A helical minibinder against oxygen regulatory protein NreC

Target, NreC from Planctomycetota (possibly a single domain): MQNIHYVSAFDRRARFVSFFQCSDSLQYDPNRLLGQTMGEHLNDQDQARRIRAAFSECLFTGEPQYCTWRGEYGELLRARFETVEQHSDRHLHSDDEVVAIAITFRLPEPIDLSDRETEIVRMICRDMSSAEIAEELGVKSSTVETHRQNIRQKLGVKGTAGIVLFAVQHGLLE

Starting binder, 82 residues: MSEAFDKLIKRFIKAFQKIEYEMREEYFKEVPVVKKNYGEEGAEEVIEKIEESLDRQVDIIRGVIIKLIKKIKKSADEDEED

Predicted complex (target, then binder):
Amino acid sequence: MQNIHYVSAFDRRARFVSFFQCSDSLQYDPNRLLGQTMGEHLNDQDQARRIRAAFSECLFTGEPQYCTWRGEYGELLRARFETVEQHSDRHLHSDDEVVAIAITFRLPEPIDLSDRETEIVRMICRDMSSAEIAEELGVKSSTVETHRQNIRQKLGVKGTAGIVLFAVQHGLLE
Amino acid sequence: MSEAFDKLIKRFIKAFQKIEYEMREEYFKEVPVVKKNYGEEGAEEVIEKIEESLDRQVDIIRGVIIKLIKKIKKSADEDEED
Repeated sequence: MQNIHYVSAFDRRARFVSFFQCSDSLQYDPNRLLGQTMGEHLNDQDQARRIRAAFSECLFTGEPQYCTWRGEYGELLRARFETVEQHSDRHLHSDDEVVAIAITFRLPEPIDLSDRETEIVRMICRDMSSAEIAEELGVKSSTVETHRQNIRQKLGVKGTAGIVLFAVQHGLLE
Repeated sequence: MSEAFDKLIKRFIKAFQKIEYEMREEYFKEVPVVKKNYGEEGAEEVIEKIEESLDRQVDIIRGVIIKLIKKIKKSADEDEED
């Protein structure tokens, strides 16, 4: 499940006109971004160009556009651009008028699960007990319990419900 | 001012409604998958957590759209007062 990280609005020059931080962590300072061209705060010019290209495509087509990039703190972000520009108002004199909004989500980080770990997660999501998983894998139940503990620690989750929620969020379920 | 502003506000509301709809659709897709893999009773806790997360995100969006509309209206009023 994607979590809204911030919402922003942009003028025709792709400058931040409004910025609303929505999450509790990895927050951006609106005062630093307002007036800045989107992507300018990033050290990666290729990402900046891709973000601005998605913005330009949104304005040109009138259709939603998406872009995924690494934010300033290394977090994985995805934006959905929506144009709010009216064709009849293209004659307006102000370049500061809002022409698009972006809803930016913080995506879950890819987790480096081994093939065995992924297999165990899927069996957990099928409500299999450690004994059932052990039989399927040809190992002892105690070995499966150790794997379950290591998986929980690696994912940063508590209990079986946390593992299942992670699997849903990462598309691991069949 | 009035007609152009009203059209702009309607487009903002429509954009946010599309995003809210997509978030609810993600929840709808997740619930059957969780129930299939975990059983109805066993899935209850996970479904409640997903639902709580969805409700929080929807509240955030609705709060932000109000703030954004107010900011755009203020800008429009300033241009008109030139």

The binder's two helices spanned a site with two main surfaces. On the target's strands, nonpolar V7, F20, I101 and I103 lay near charged R80 and E82 and the loop residue V84. Its helices offered A161, V164, L165 and V168. The target's N-terminal loop, including N3 and I4, also met the binder.

All structures were modeled, so every binding effect is a prediction, not a measurement. Each mutant was made from and compared with the reference, the best design up to that point.

1. Y38M replaced a first-helix tyrosine that rested against target T160 and V164. Predicted affinity went up, and the mutant became the reference. Methionine kept V164 and exchanged T160 for target C125 and D127, suggesting that a flexible aliphatic chain fitted here better than a rigid ring.

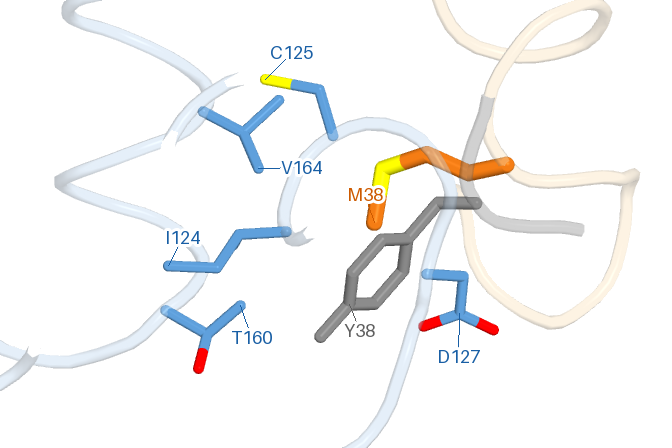
Y38M, with the old side chain gray, the new one orange, and target residues, including C125, D127, T160 and V164, blue. Each close-up shows one of several predicted models, with close polar atoms joined by dashes; the text goes by what most predictions agree on, which may be fewer bonds.

2. A15I enlarged a first-helix alanine beside target E82, and I50L reshaped a second-helix contact with target L165. For modeled binding, the pair was beneficial and was carried forward. I15 additionally reached target I101, L50 kept L165, and binder R11 gained a salt bridge to E82. Better filling over the strands may have helped, although neither substitution was tested alone.

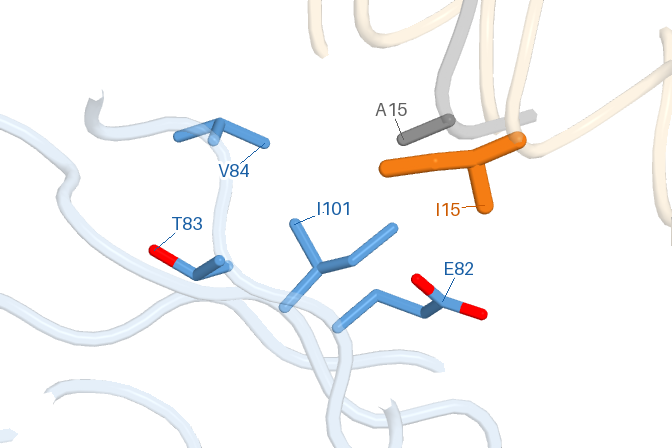
A15I with target E82, V84 and I101.

3. E30Y replaced a glutamate lying against target V168, and S53P a second-helix serine that grazed target M1 and N3. Computationally, the mutant bound comparably to the reference, which was retained. Y30 added target Q169, while P53 had no lasting contact. Proline usually strains a helix, but no net cost appeared.

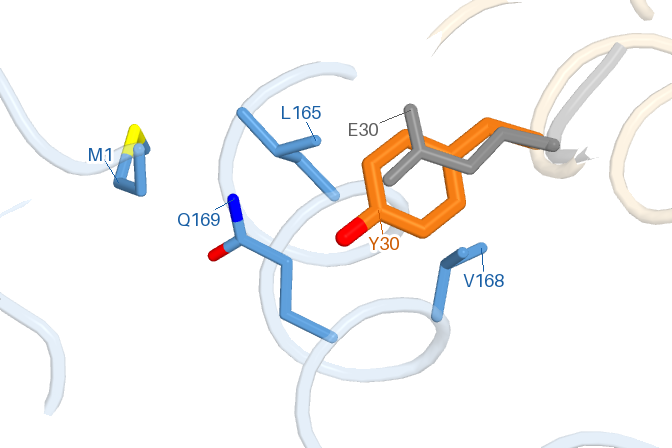
E30Y with target V168 and Q169.

4. K18L, E22R and L68K altered a lysine marginally touching target R80, a glutamate salt-bridged to R80, and a leucine on target F20. Predicted affinity fell sharply, and the mutant was discarded. The binder shifted: L18 met target V84 and I101, R22 paired with target E82 but lay near R80, and K68 stayed on F20 while hydrogen-bonding to the target F19 backbone. Repulsion between the arginines and a charge on the nonpolar surface were both plausible costs.

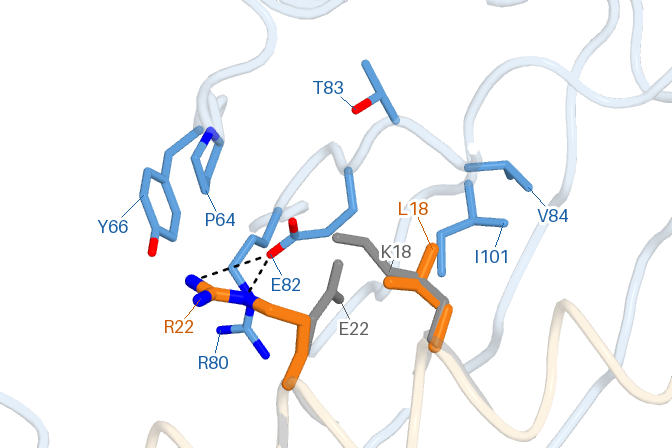
E22R and K18L with target R80, E82, V84 and I101, the old binder superimposed on the new pose.

5. M38L exchanged the methionine touching target C125, D127 and V164. The mutant behaved in the model as a binder equivalent to the reference, so methionine stayed. Leucine held D127 and V164 without C125, implying that either aliphatic chain sufficed.

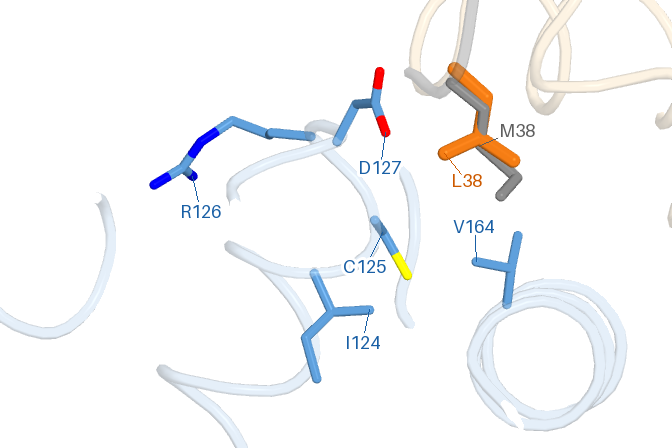
M38L with target C125, D127 and V164.

6. R11Y removed an arginine that paired with target E82, hydrogen-bonded to the T83 backbone and touched V84. Q57M removed a second-helix glutamine that touched target N3 and hydrogen-bonded to the I4 backbone. Predicted affinity went down steeply, and neither was kept. Y11 met target V84 and Q86, and M57 met I4 and F105. These contacts, including a hydrogen bond to Q86, apparently could not replace the original polar ones.

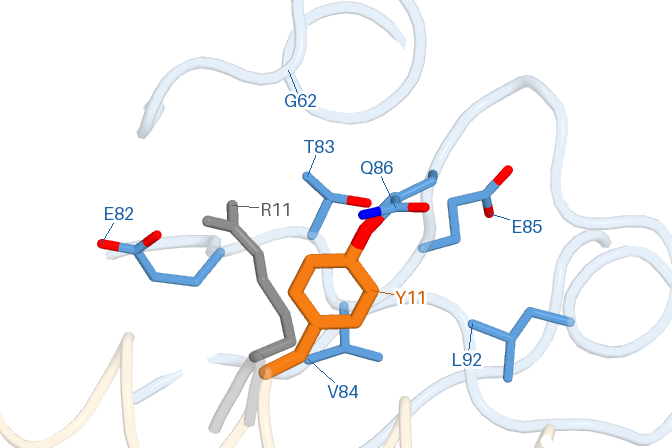
R11Y with target E82, T83, V84 and Q86.

7. Q57W and L68F put aromatic rings in place of the glutamine bonded to target I4 and the leucine on target F20. For computed binding, the pair was very harmful and was dropped. W57 spread over target M1, Q2, I4 and F105, bonding to the Q2 backbone, and F68 added target A9 and I101. Broader contact perhaps failed to offset the extra bulk or the lost I4 hydrogen bond.

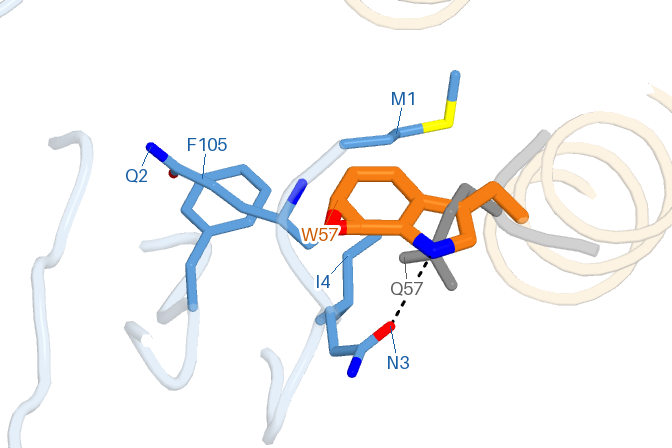
Q57W with target M1, Q2, I4 and F105.

8. L8H, E30M and K36P changed first-helix residues that touched target V84, V168 and, faintly, E174, respectively. Computationally, the mutant bound less favorably than the reference and was set aside. H8 gained hydrogen bonds to target E97 and the V98 backbone, M30 added target M1, and P36 had no stable partner. Helix strain from proline, or loss of the bridge between binder R11 and target E82, may have outweighed the gains.

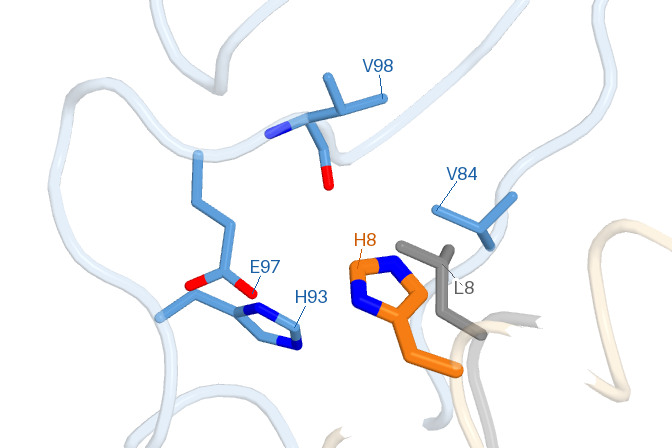
L8H with target V84, H93, E97 and V98.

9. F12S removed a first-helix ring seated on target V84 and I101. Predicted affinity stayed level, and the reference stood. Serine only brushed V84, while binder E26 and E30 gained hydrogen bonds to the target M1 backbone. Either the ring was dispensable or those distant gains compensated.

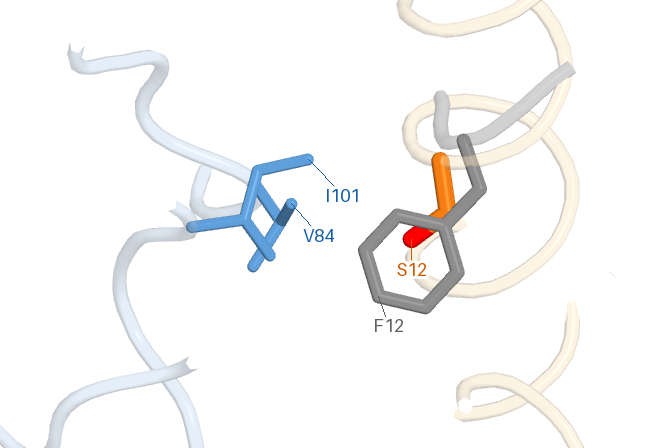
F12S with target V84 and I101.

10. K18Y replaced the lysine skirting target R80, and V46I enlarged a second-helix valine against target A161, V164 and L165. In the model, the mutant behaved like the reference and was not adopted. Y18 leaned on R80, while I46 kept V164 and L165 but lost A161, possibly an even trade.

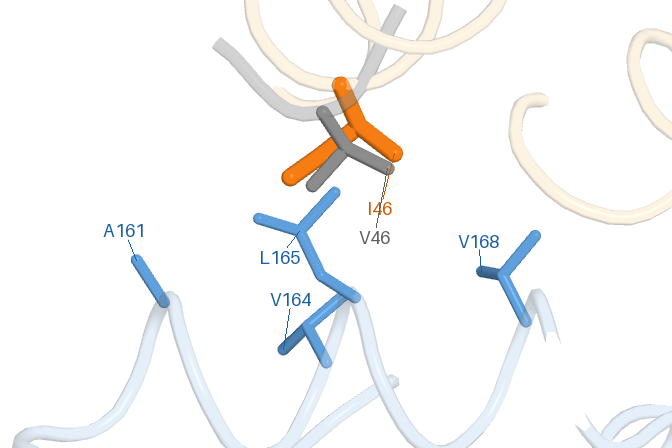
V46I with target A161, V164 and L165.

11. Q57A truncated the glutamine at target N3 and I4, and I72K replaced a second-helix isoleucine with no persistent contact. Predicted affinity went far down, and both were rejected. A57 no longer engaged the target, K72 paired with target E97, and binder R11 lost its bridge to target E82. The missing glutamine hydrogen bond was a likely cause, though not an isolated one.

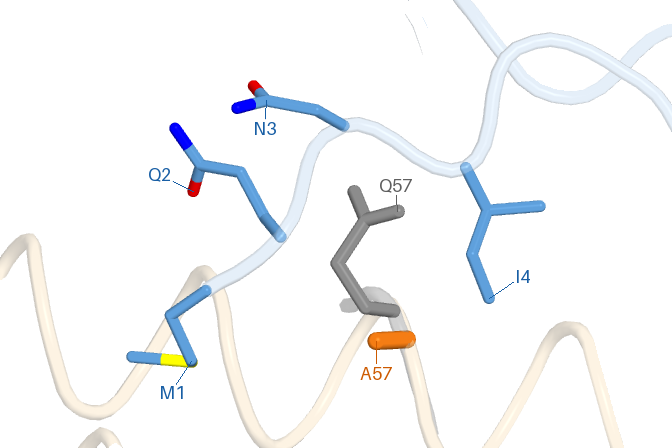
Q57A with target N3 and I4.

12. E30R, L50R and Q57K placed positive charges at positions that had touched target V168, L165, and N3 and I4, respectively. For modeled binding, the set was severely harmful and was abandoned. The binder could not be placed reliably, so no contacts explained the result. Charge against the nonpolar helical patch and loss of the glutamine were reasonable suspects.

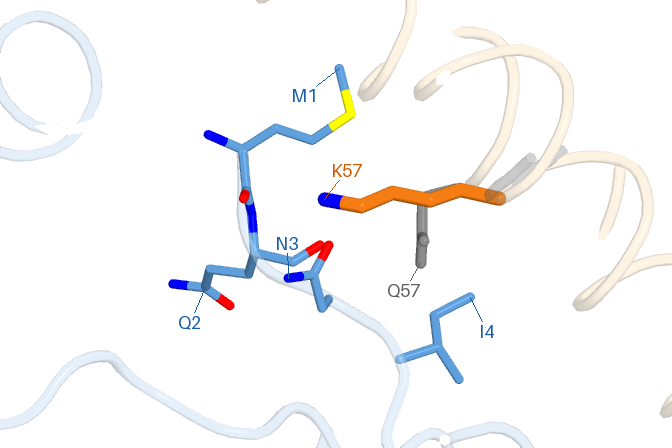
Q57K with target N3 and I4, the mutant superimposed on the earlier design's pose.

13. L68S shortened the second-helix leucine on target F20. Computationally, the mutant bound far less favorably than the reference, and leucine stayed. Serine left F20 for target V98, and binder R11 lost its bonds to target E82 and T83. This lone substitution suggested that the leucine's nonpolar contact helped seat both helices.

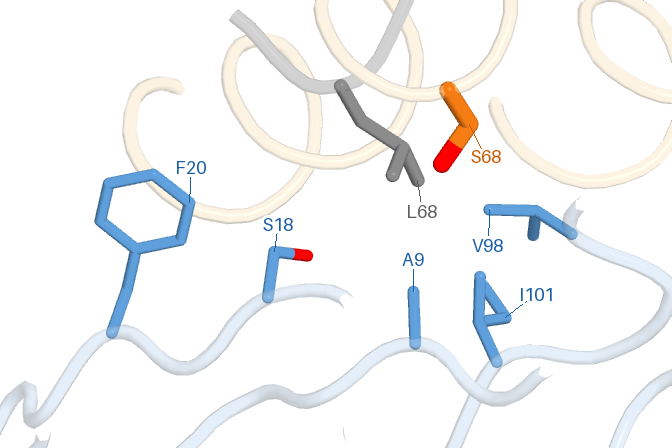
L68S with target F20 and V98.

14. L8K, F12L and S53Q changed the leucine on target V84, the phenylalanine on V84 and I101, and the serine grazing target M1 and N3. Predicted affinity rose, and the mutant became the reference. K8 retained V84 while adding a salt bridge to target E97 and a hydrogen bond to the V98 backbone. L12 preserved the ring's partners, and Q53 made only glancing contacts. Lysine's nonpolar stem and charged tip offered a plausible explanation, but the credit could not be divided.

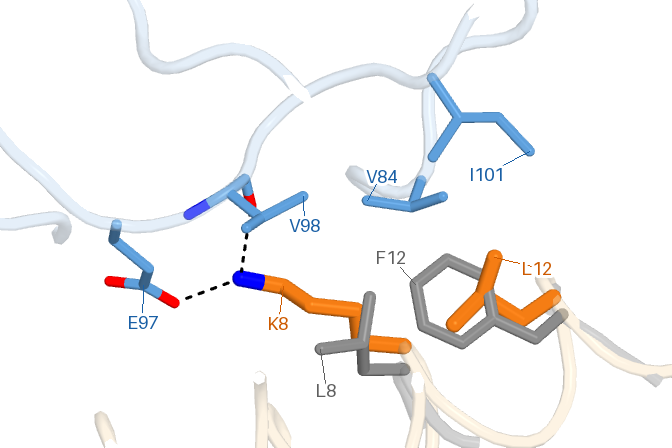
L8K and F12L with target V84, E97, V98 and I101.

15. I69L and D79K, late in the second helix, changed an isoleucine without a regular target partner and an aspartate near like-charged target E97. The mutant behaved as the reference's equal in the model and was not kept. L69 remained unengaged, and K79 touched target S94. Any repulsion relieved so near the binder's end was probably weak.

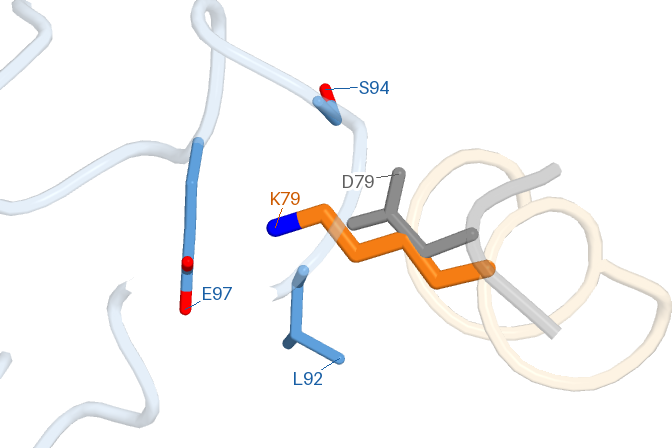
D79K with target S94 and E97.

16. I19L altered a first-helix isoleucine on target R80 and I103, and Q53E a glutamine skimming target M1, L165 and Q169. Predicted affinity stayed about the same, leaving the reference in place. L19 kept I103 and traded R80 for target F105, while E53 remained peripheral. Either isomer seemed able to cover I103.

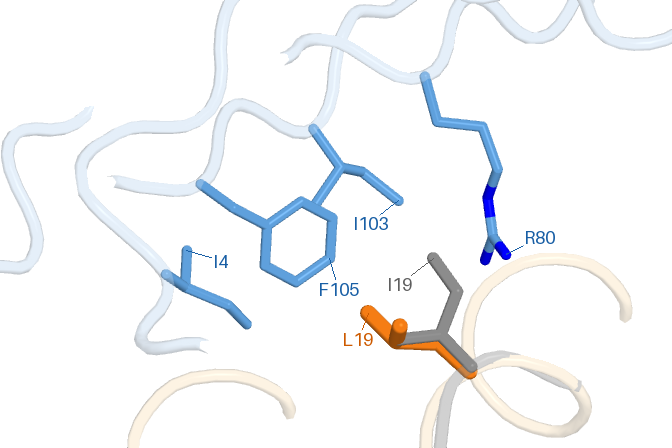
I19L with target R80, I103 and F105.

17. I15V trimmed the isoleucine against target E82, and M23Q replaced a first-helix methionine on target I4. For computed binding, the pair was inconsequential and was not carried forward. V15 still touched E82, and Q23 hydrogen-bonded to the target Q2 backbone, perhaps offsetting the lost nonpolar contact.

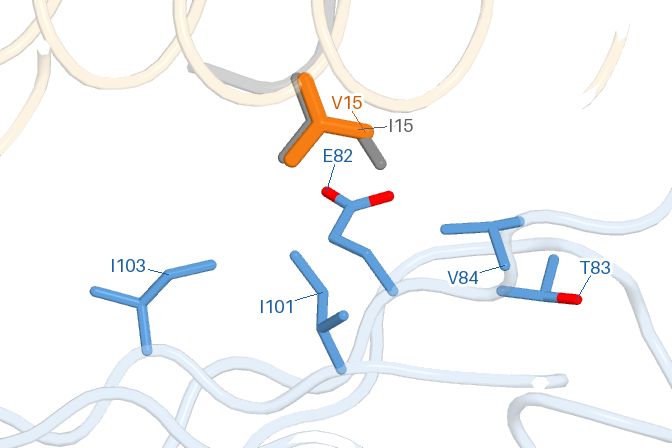
I15V with target E82, V84 and I101.

18. R11F, V34N and V64F replaced the arginine bonded to target E82 and T83, a valine at the edge of target V168, and a valine on target V7 and F20. Computationally, the mutant bound much less favorably than the reference and was rejected. In a shifted pose, F11 lay along target V84 to Q86, N34 bonded to the target C125 backbone, and F64 added target S8, A9 and S18. Losing the arginine's bonds or wedging a ring against the strands may have displaced the binder.

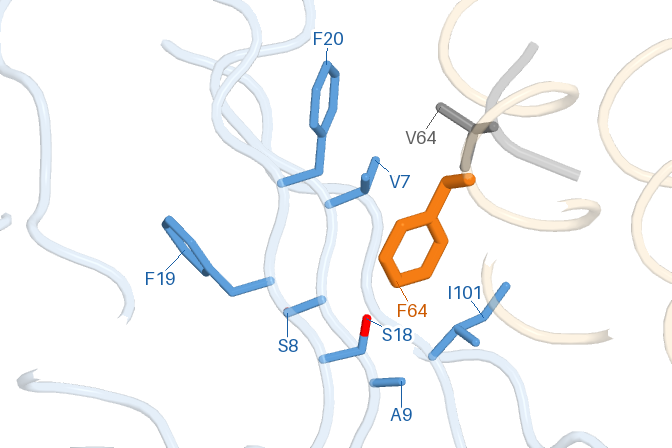
V64F with target V7, S8, A9, S18 and F20.

The best design was mutant 14, which carried L8K, F12L, A15I, Y38M, I50L and S53Q and was predicted to bind far better than the starting binder.

Final sequence: MSEAFDKKIKRLIKIFQKIEYEMREEYFKEVPVVKKNMGEEGAEEVIEKLEEQLDRQVDIIRGVIIKLIKKIKKSADEDEED

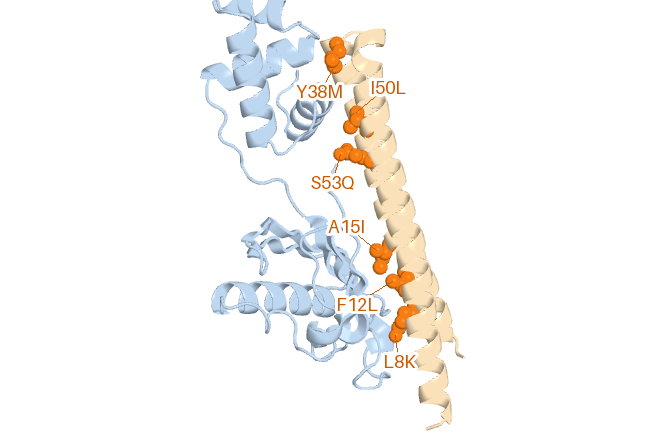
The final complex, with the target pale blue, the binder pale orange, and side chains that differ from the start as orange spheres.

The predictions favored moderately sized aliphatic side chains framed by specific polar contacts. Binder L68 on target F20 had the clearest individual support. Methionine or leucine suited position 38 near target V164, while L12, I15, I19, V46, L50 and V64 supplied further nonpolar contact, with some latitude at 12, 15, 19 and 46. The favored polar set paired binder K8 with target E97, R11 with E82, E22 with R80, and Q57 with the I4 backbone. Every mutant that replaced R11, E22 or Q57 was predicted to bind far worse, although each carried other substitutions. The models disfavored serine at 68 and, in combinations only, positive charge facing target R80 or the nonpolar helical patch, and large rings that widened contact while polar anchors were lost.